Design review of a nanobody against a Collinsella UTRA domain-containing protein

The surface covered by this nanobody was the face of a β-sheet, together with the short helices and loops beside it. Small hydrophobic side chains lay there among many acidic ones. The target was a UTRA domain-containing protein from Collinsella, and the sequence used may be a single domain of it.

Target sequence: MARRRGFTPRTECAVCEQIEADDELSDVSGFPAGSLLTHILRVRYADGKAVGTDESYYLAERVPGLTPEVVNRSVYAYLEGELGMRIVTSKRTITVEGVNDADKANLDLAGYNALAVVRGNAFDAEGIMVEYTETRQIPGFFSLYETAIRPTR

Starting nanobody: QVQLQESGGGLVQAGGSLRLSCAASGRTSSIYQMGWFRQAPGTEREFVAAIYWTTEKTYYADSVKGRFTISIDKAKNTVYLQMNSLKPEDTAVYYCAARARSLTPSGGFYWGQGTQVTVSS

This is the structural model for those sequences.
């Protein structure tokens, strides 16, 4: 995710706890109901303003040891470095959505009425879904760059 | 279901203080954030303050920073809003809100019925 002026946002962990997936979380995440998950919510700041949130759920049996200290450094560095996990498939949906009441509670919206939203699932080398995420951010902190090369017919 | 019941609203003179309370009942184990919104006639509902349940991290709208304090009593499943240095523009219906973990789409706040706060000059 691109950063304005190259500054790294400050991130605070607002939620880091284990939960059991209920039916509603199962429907939206794809984890079976009853799954033991680690629920993480981080708020990203730029220049003292809350500009985005990262809400994620990890399958606890595959991703043990997620603590606020680990989460504040880098979850993916932990997965790959400490756990030796290889994420091989990542599916993402990117949308622009109107702000909701949760966004008003979590972010400094600066007059924006819409956000960039990225939802995704990640799978390990055994094909097990280990992560579900929803990232929401104000438009000034989201860019997607892509160079498409058309293959030969 | 989660039910939220506010109390503590009323009439107060400018410069005064009020303390709002909101008790949560029902399926409270899924709640990870509680907070307060307010709505004056003819306006959109606006955010006031929120607190995350387990970390107790707090967040405030700019218009209330330094004057309002949100806190929780986890044993009572209750959130409080201490409102000091009240101004006439703080006049609104104040709604308690609770956010549950089952959310990745929009929505998922449970709402109280609201309590009126009126600040006279």
């Amino acid at each position: 995710m691109a950063r304005r002026r190259g500054f790294t946002p400050r991130t605070e962990c607002a939620v880091c706890e284990q939960i059991e997936a209920d039916d509603e979380l199962s429907d939206v995440s794809g984890f079976p109901a009853g799954s033991l998950l680690t629920h993480i919510l981080r708020v990203r700041y730029a220049d003292g303003k809350a500009v985005g949130t990262d809400e994620s759920y990890y399958l606890a049996e595959r991703v043990p040891g997620l603590t606020p200290e680990v989460v504040n450094r880098s979850v993916y560095a932990y997965l790959e470095g400490e756990l030796g996990m290889r994420i091989v498939t990542s599916k993402r949906t990117i949308t622009v959505e109107g702000v909701n009441d949760a966004d008003k509670a979590n972010l400094d919206l600066a007059g924006y009425n819409a956000l960039a939203v990225v939802r995704g699932n990640a799978f390990d080398a055994e094909g097990i879904m280990v992560e579900y995420t929803e990232t929401r951010q104000i438009p000034g902190f989201f860019s997607l760059y892509e160079t498409a090369i058309r293959p030969t017919r | 279901q989660v039910q939220l019941q506010e109390s503590g609203g009323g009439l107060v003179q400018a410069g005064g203080s009020l303390r709002l309370s909101c008790a949560a009942s029902g399926r409270t184990s899924s709640i990870y954030q509680m907070g307060w919104f307010r709505q004056a006639p003819g306006t959109e509902r606006e955010f006031v303050a929120a607190i995350y349940w387990t970390t107790e991290k707090t967040y405030y709208a700019d218009s209330v920073k330094g004057r309002f304090t949100i806190s929780i009593d986890k044993a009572k499943n209750t959130v409080y809003l201490q409102m000091n240095s009240l101004k006439p523009e703080d006049t609104a219906v104040y709604y308690c809100a609770a956010r549950a973990r089952s959310l990745t789409p929009s929505g998922g706040f449970y709402w109280g019925q609201g309590t009126q706060v009126t600040v006279s000059s």

Nothing was tested at the bench, so all structures and effects on binding described here are a model's predictions. Residues are numbered sequentially along each chain, without an antibody numbering scheme.

At the start, the binder's CDR1 and CDR2 lay over target strand residues E12, A14, V15, H39 and L41. CDR3 reached the target's E17, E24 and E55, while the framework rested on the target helix running from D101 to N106. Each round altered the baseline, meaning the best design up to that point, and was compared with it.

Round 1 combined A50Y in CDR2 with S102D in CDR3 and was predicted to be severely damaging. The variant could not be placed on the target with confidence. Binder A50 had only grazed target A105, where a tyrosine may have lacked room. Binder S102 had hydrogen-bonded to target E24, so an aspartate there would probably face a like charge. Either replacement could have been responsible.

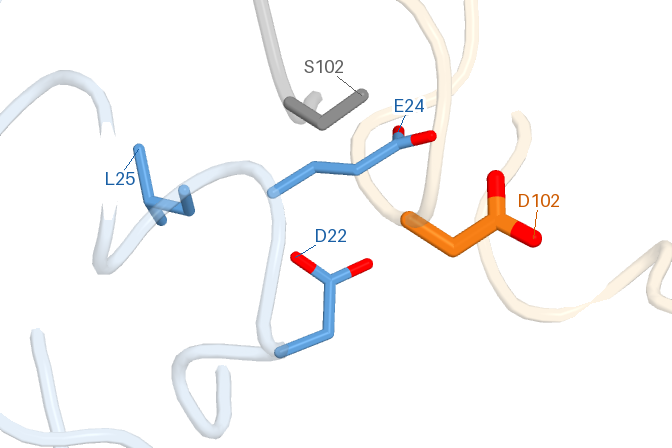
S102D near target D22, E24 and L25, with the variant laid onto the earlier pose, the old side chain in gray, the new one in orange and target residues in blue. Dashes in these pictures mark polar contacts in a single prediction; the text follows the consensus of the predictions, so the two can differ.

Round 2, with A50R and T55M in CDR2, was far inferior by the score and gave no reliable pose. Binder T55 had rested on target A14 and hydrogen-bonded to its backbone, a bond that a methionine side chain is poorly equipped to make. Crowding at binder position 50 was again possible, but the two effects could not be separated.

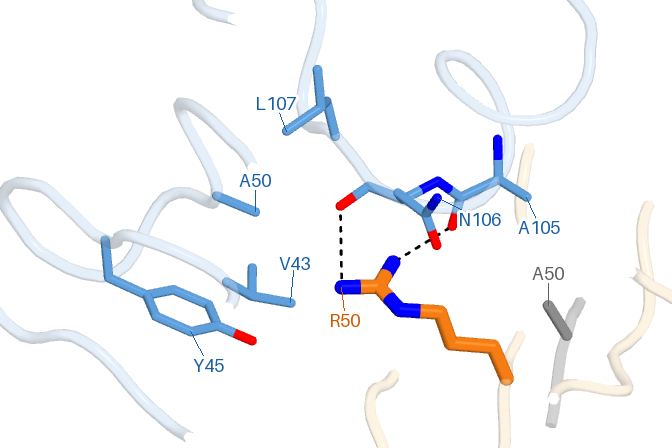
A50R with target V43, Y45, A50, A105, N106 and L107.

Round 3 introduced Y52A in CDR2 and S102A in CDR3, and the prediction was of heavy damage. No trustworthy complex emerged. The binder's Y52 had covered target A14, V15 and L41 and hydrogen-bonded to N106, linking the sheet to the helix. Alanine could span little of that surface, and the other replacement removed the hydroxyl that had bonded to target E24.

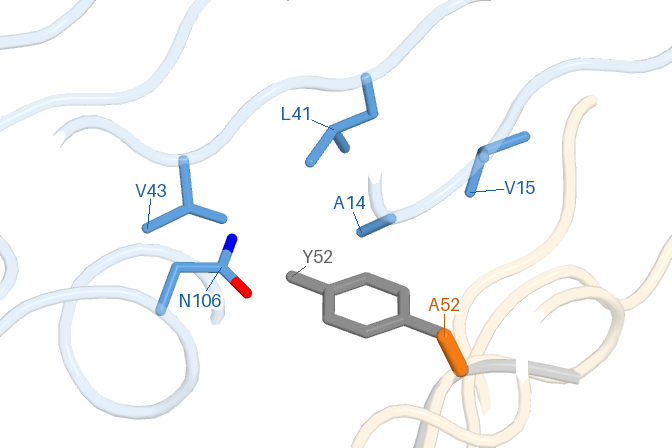
Y52A laid onto the earlier pose, with target A14, V15, L41, V43 and N106.

In round 4, the CDR2 replacement T54I was predicted to be damaging. The binder's threonine had made only glancing contact with target A14 and E17, yet the variant's pose was uncertain. The old contacts did not explain this, although a larger, nonpolar side chain might sit poorly beside a glutamate.

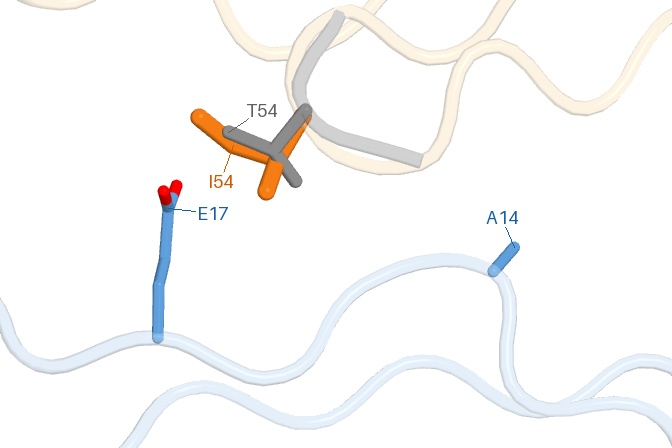
T54I laid onto the earlier pose, beside target A14 and E17.

Round 5 paired R101Y and F109R in CDR3 and came out much inferior by the score. Binder R101 had formed a salt bridge with target E17, lain against I19 and H39, and hydrogen-bonded to H39. Tyrosine could not supply its charge. Binder F109 had offered a nonpolar ring to target A102 and became a charged residue. With no dependable new pose, both remained plausible causes.

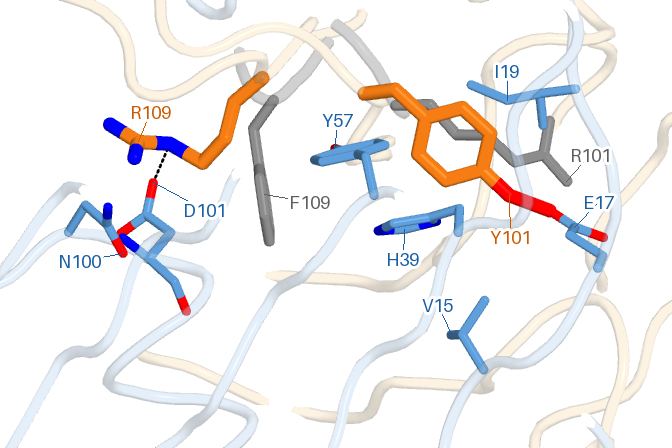
R101Y and F109R with target V15, E17, I19, H39, Y57, N100 and D101.

Round 6 brought together Q33E in CDR1 and R101H and T104S in CDR3, a set predicted to be very damaging. The binding pose was unresolved. Binder Q33 had hydrogen-bonded to target N106, and glutamate put a negative charge in its place near an acidic surface. Histidine is shorter than arginine and usually neutral, so it probably could not maintain the bridge to target E17. Binder T104 had been only lightly engaged.

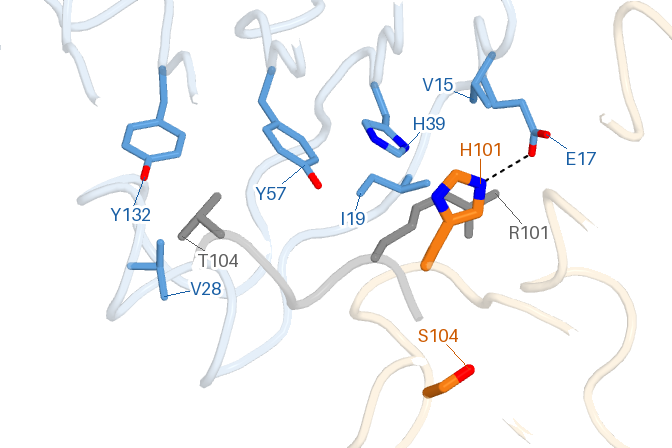
R101H and T104S with target V15, E17, I19, V28, H39, Y57 and Y132.

S106Q, the CDR3 replacement of round 7, was inferior by the score. The binder's serine had merely brushed target N100, and the glutamine variant had no convincing pose. The contacts offered no explanation. The starting design remained the baseline.

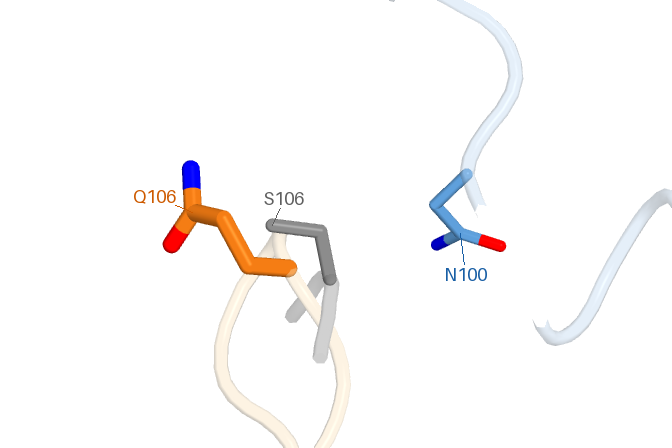
S106Q beside target N100.

Round 8 made P105R in CDR3 and was predicted to be strongly advantageous. The binder's proline had rested against target V28. Arginine kept that contact and added a salt bridge to E24 on the same target helix. Its long aliphatic stem and charged tip appeared to suit a spot where a valine adjoined an acid, and removing proline may also have let the loop settle differently. This variant became the baseline.

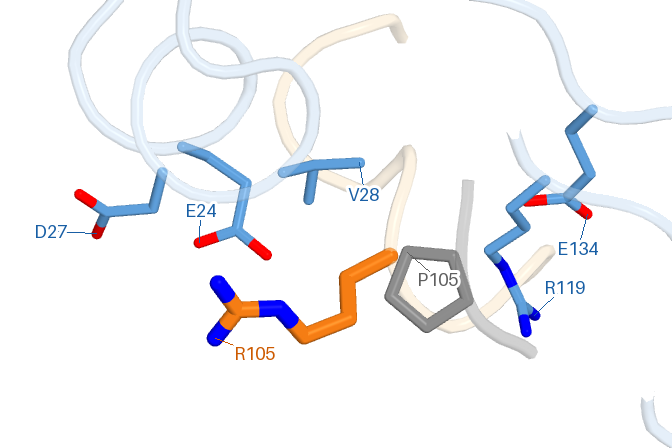
P105R with target E24, D27, V28, R119 and E134.

Round 9 tried R27M in CDR1 with S102Y and S106F in CDR3, and was far inferior by the score. In the new baseline, binder R27 had formed a salt bridge with target D22, whereas methionine made no lasting contact. The new tyrosine leaned on that aspartate, and the phenylalanine hardly met target N100. Hydrogen bonds from binder Y32, T55 and R101 also vanished, suggesting a disturbance across all three loops. R105 was retained and these replacements were dropped.

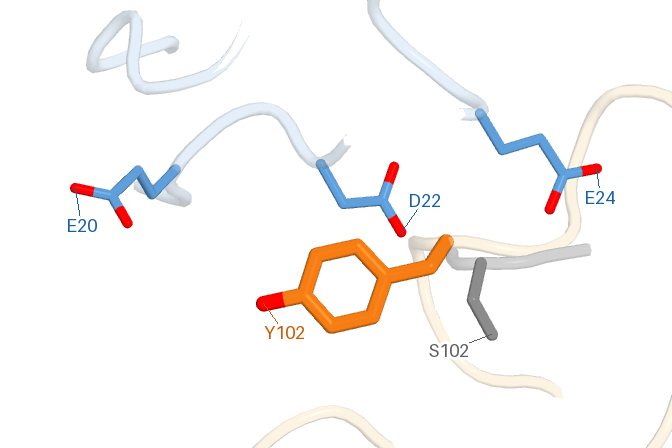
S102Y with target E20, D22 and E24.

For round 10, Y32F in CDR1 and K57L in CDR2 were together predicted to be advantageous. Phenylalanine preserved the binder's packing on target V15 and H39 while giving up the hydrogen bond to E55. Binder K57, which had bridged to target E12 at the start, was by now only loosely in contact, and leucine settled against E12 and A14. Binder Y59 also gained packing on target L107 and D108 and a hydrogen bond to the L107 backbone. Closer nonpolar contact may have outweighed the lost bond, though neither replacement was tested alone. Both entered the baseline.

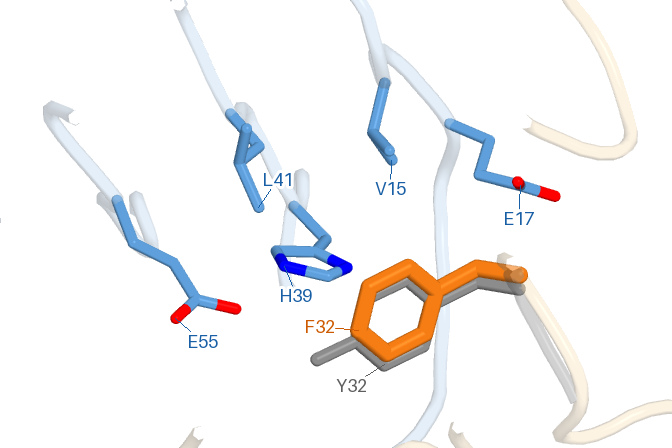
Y32F with target V15, E17, H39, L41 and E55.

Round 11 comprised T54V in CDR2 and T104S and F109L in CDR3, with a large predicted penalty. Valine lacked the hydroxyl through which binder T54 now bonded to target E17. Serine lost the faint contact with target V28, and leucine retained target D101 but no longer covered A102 as the ring had. Each replacement gave something up, so the damage could not be assigned to one.

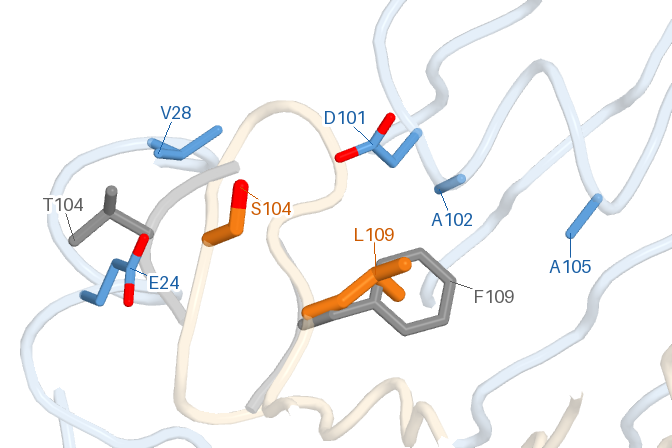
F109L and T104S with target E24, V28, D101, A102 and A105.

In round 12, T54S alone was predicted to be tolerated, scoring about level with the baseline. The binder's serine lost the hydrogen bond to target E17 and sat lightly along A14 to E17. That particular bond therefore seemed dispensable. Set beside the isoleucine and valine variants, the result suggested a preference for a small polar side chain. The baseline kept threonine.

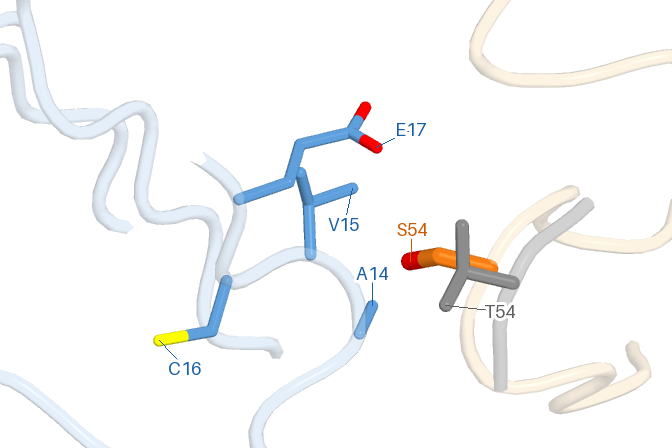
T54S along target A14, V15, C16 and E17.

Round 13 tested R99F in CDR3, which was markedly inferior by the score. Binder R99 had formed a salt bridge with target E55 and packed against A102. Phenylalanine held no stable contact, and the bond from binder T54 to target E17 disappeared too. As a single replacement, this was direct evidence of the arginine's importance, probably as the counter-charge to target E55.

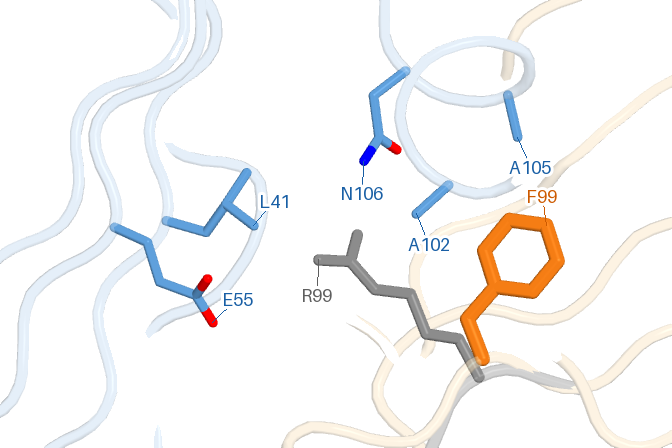
R99F with target L41, E55, A102, A105 and N106.

Round 14 joined T55V in CDR2 to the CDR3 reversion R105P and was predicted to be highly damaging. Valine still touched target A14 but could not hydrogen-bond to its backbone. Binder R105 had no persistent contact in this baseline, so the E24 bridge was not a fixed feature. The restored proline lay against target E55 and Y57. Binder L57 left target A14, and binder Y59 exchanged its contacts with target A105 and the L107 backbone for a bond to Y45. The binder appeared to have shifted, through either replacement or both.

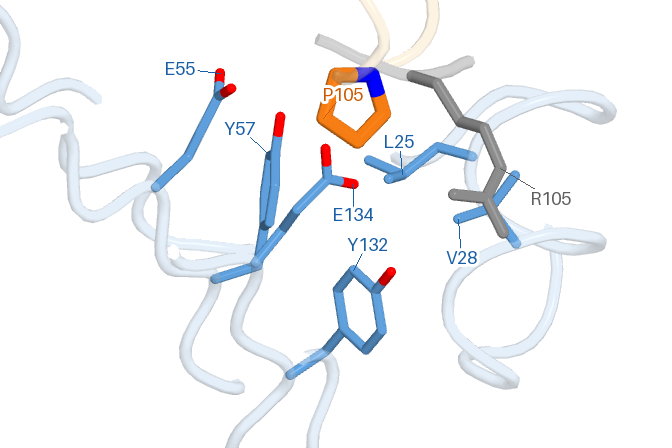
R105P with the old binder laid onto the new pose, near target L25, V28, E55, Y57, Y132 and E134.

A50G in CDR2 and R105S in CDR3 made round 15 inferior by the score. Glycine gave up a marginal contact with target A105, while neither residue at binder position 105 held the target steadily. The larger changes lay elsewhere: binder Y52 left target V15, and binder T54 and Y59 lost their bonds to target E17 and the L107 backbone. A new salt bridge from binder D62 to target K49 did not compensate. An indirect effect on loop shape was possible.

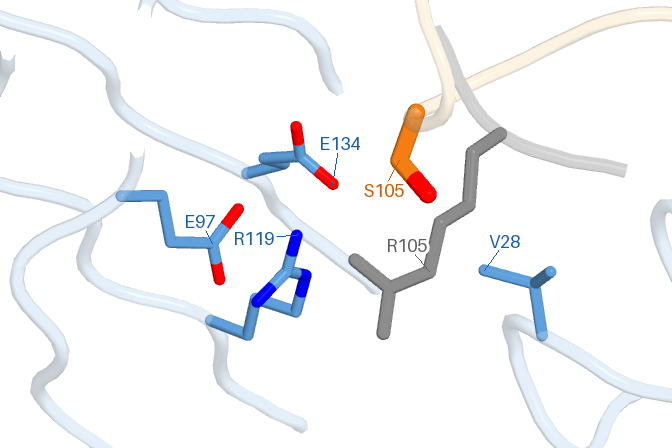
R105S with target V28, E97, R119 and E134.

Round 16 changed three consecutive CDR2 residues, Y52W, W53P and T54S, and was superior by the score. Tryptophan still covered target A14 and V15, but lost L41 and packed against N106 instead of hydrogen-bonding to it. Neither residue at binder position 53 made sustained contact, so any effect of proline was probably on loop shape. Serine now lay against target V15 and bonded to the backbone of C16, while binder Y59 gained packing on target A50 and lost it on D108. Since T54S alone had been neutral, the gain probably required one or both of its neighbours. All three were carried forward.

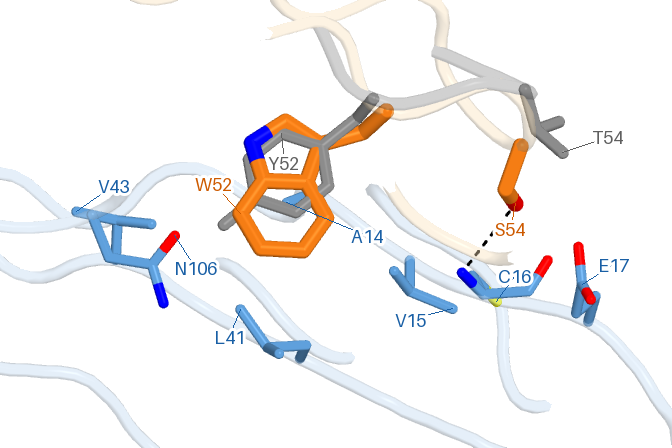
Y52W and T54S with target A14, V15, C16, E17, L41, V43 and N106.

In round 17, the CDR1 replacement F32V was predicted to be damaging. The binder's ring had packed on target V15 and H39, which valine scarcely reached. Binder R27 also lost its bridge to target D22, and binder R101 its packing on target E17. Tyrosine and phenylalanine had both filled this space, suggesting that the ring mattered more than the hydroxyl.

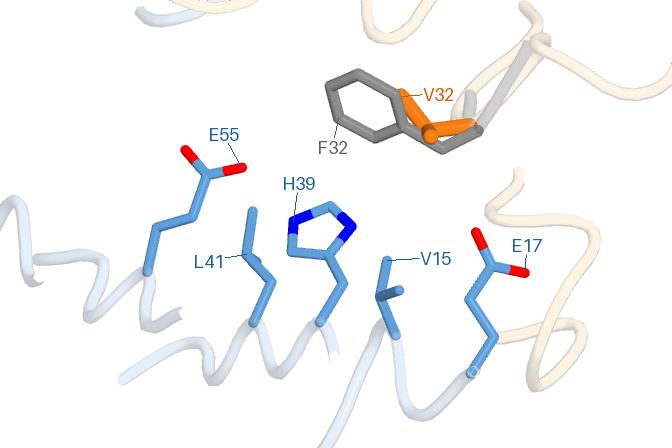
F32V with target V15, E17, H39, L41 and E55.

Round 18 combined Y59L in CDR2 with R101K and R105L in CDR3 and was greatly inferior by the score. Binder L59 kept contact with target A105 to L107 but lost A50 and the tyrosine's bond to the D108 backbone. Lysine retained the bridge to target E17 but lost H39. Binder L105 packed on target L25, V28, Y57 and Y132 and removed a positive charge near R119, yet this did not rescue the set. Elsewhere, binder R27, F32 and Q33 lost their respective contacts with target D22, H39 and N106, despite new interactions from binder Q33 and K65. No single cause was isolated.

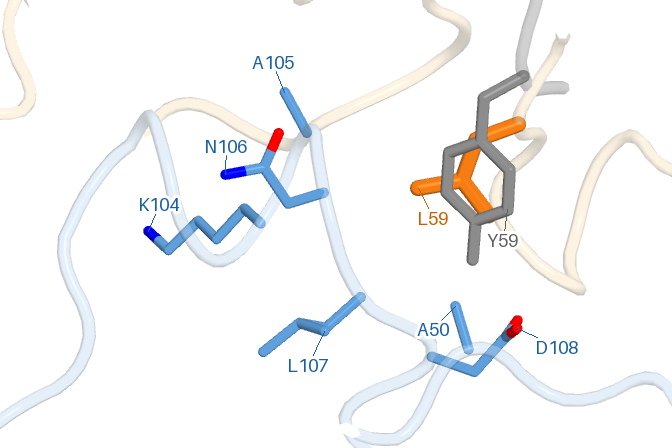
Y59L with target A50, K104, A105, N106, L107 and D108.

The best design overall was the baseline from round 16, carrying Y32F, Y52W, W53P, T54S, K57L and P105R. It was far superior to the start by the score, and its interface was predicted with confidence.

Final nanobody: QVQLQESGGGLVQAGGSLRLSCAASGRTSSIFQMGWFRQAPGTEREFVAAIWPSTELTYYADSVKGRFTISIDKAKNTVYLQMNSLKPEDTAVYYCAARARSLTRSGGFYWGQGTQVTVSS

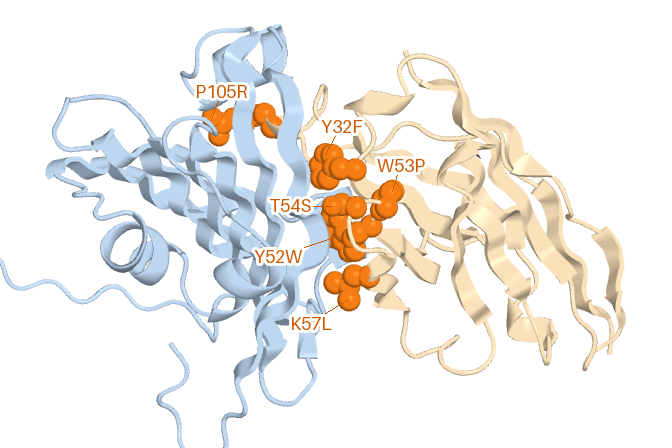
The final complex, with the target in pale blue, the binder in pale orange and side chains that differ from the start as orange spheres.

The predictions favored a binder that met this target's acids with arginines and covered its sheet with aromatic rings. Binder R99 against target E55 and a ring at binder position 32 over target V15 and H39 had support from single replacements. So did arginine over proline at binder position 105, although its contacts varied and it ended near the like-charged target R119. Binder R101 at target E17 and H39, and R27 at target D22, also appeared worth keeping, on the weaker evidence of combined replacements.

In CDR2, the predictions favored a large aromatic at 52, accompanied in the best design by proline at 53, and small hydroxyl side chains at 54 and 55 to meet the target backbone at C16 and A14. Binder L57 extended the packing along that strand, while binder Q33, F47, Y59, F109 and W111 held the target's D101 to D108 stretch. The changes to avoid, by these predictions, were removing the arginines, shrinking the interface rings, and putting nonpolar side chains at binder 54 or 55. Bulk at binder 50 or 106 and added acids at binder 33 or 102 also appeared only in disfavored variants, though most of those carried other replacements as well.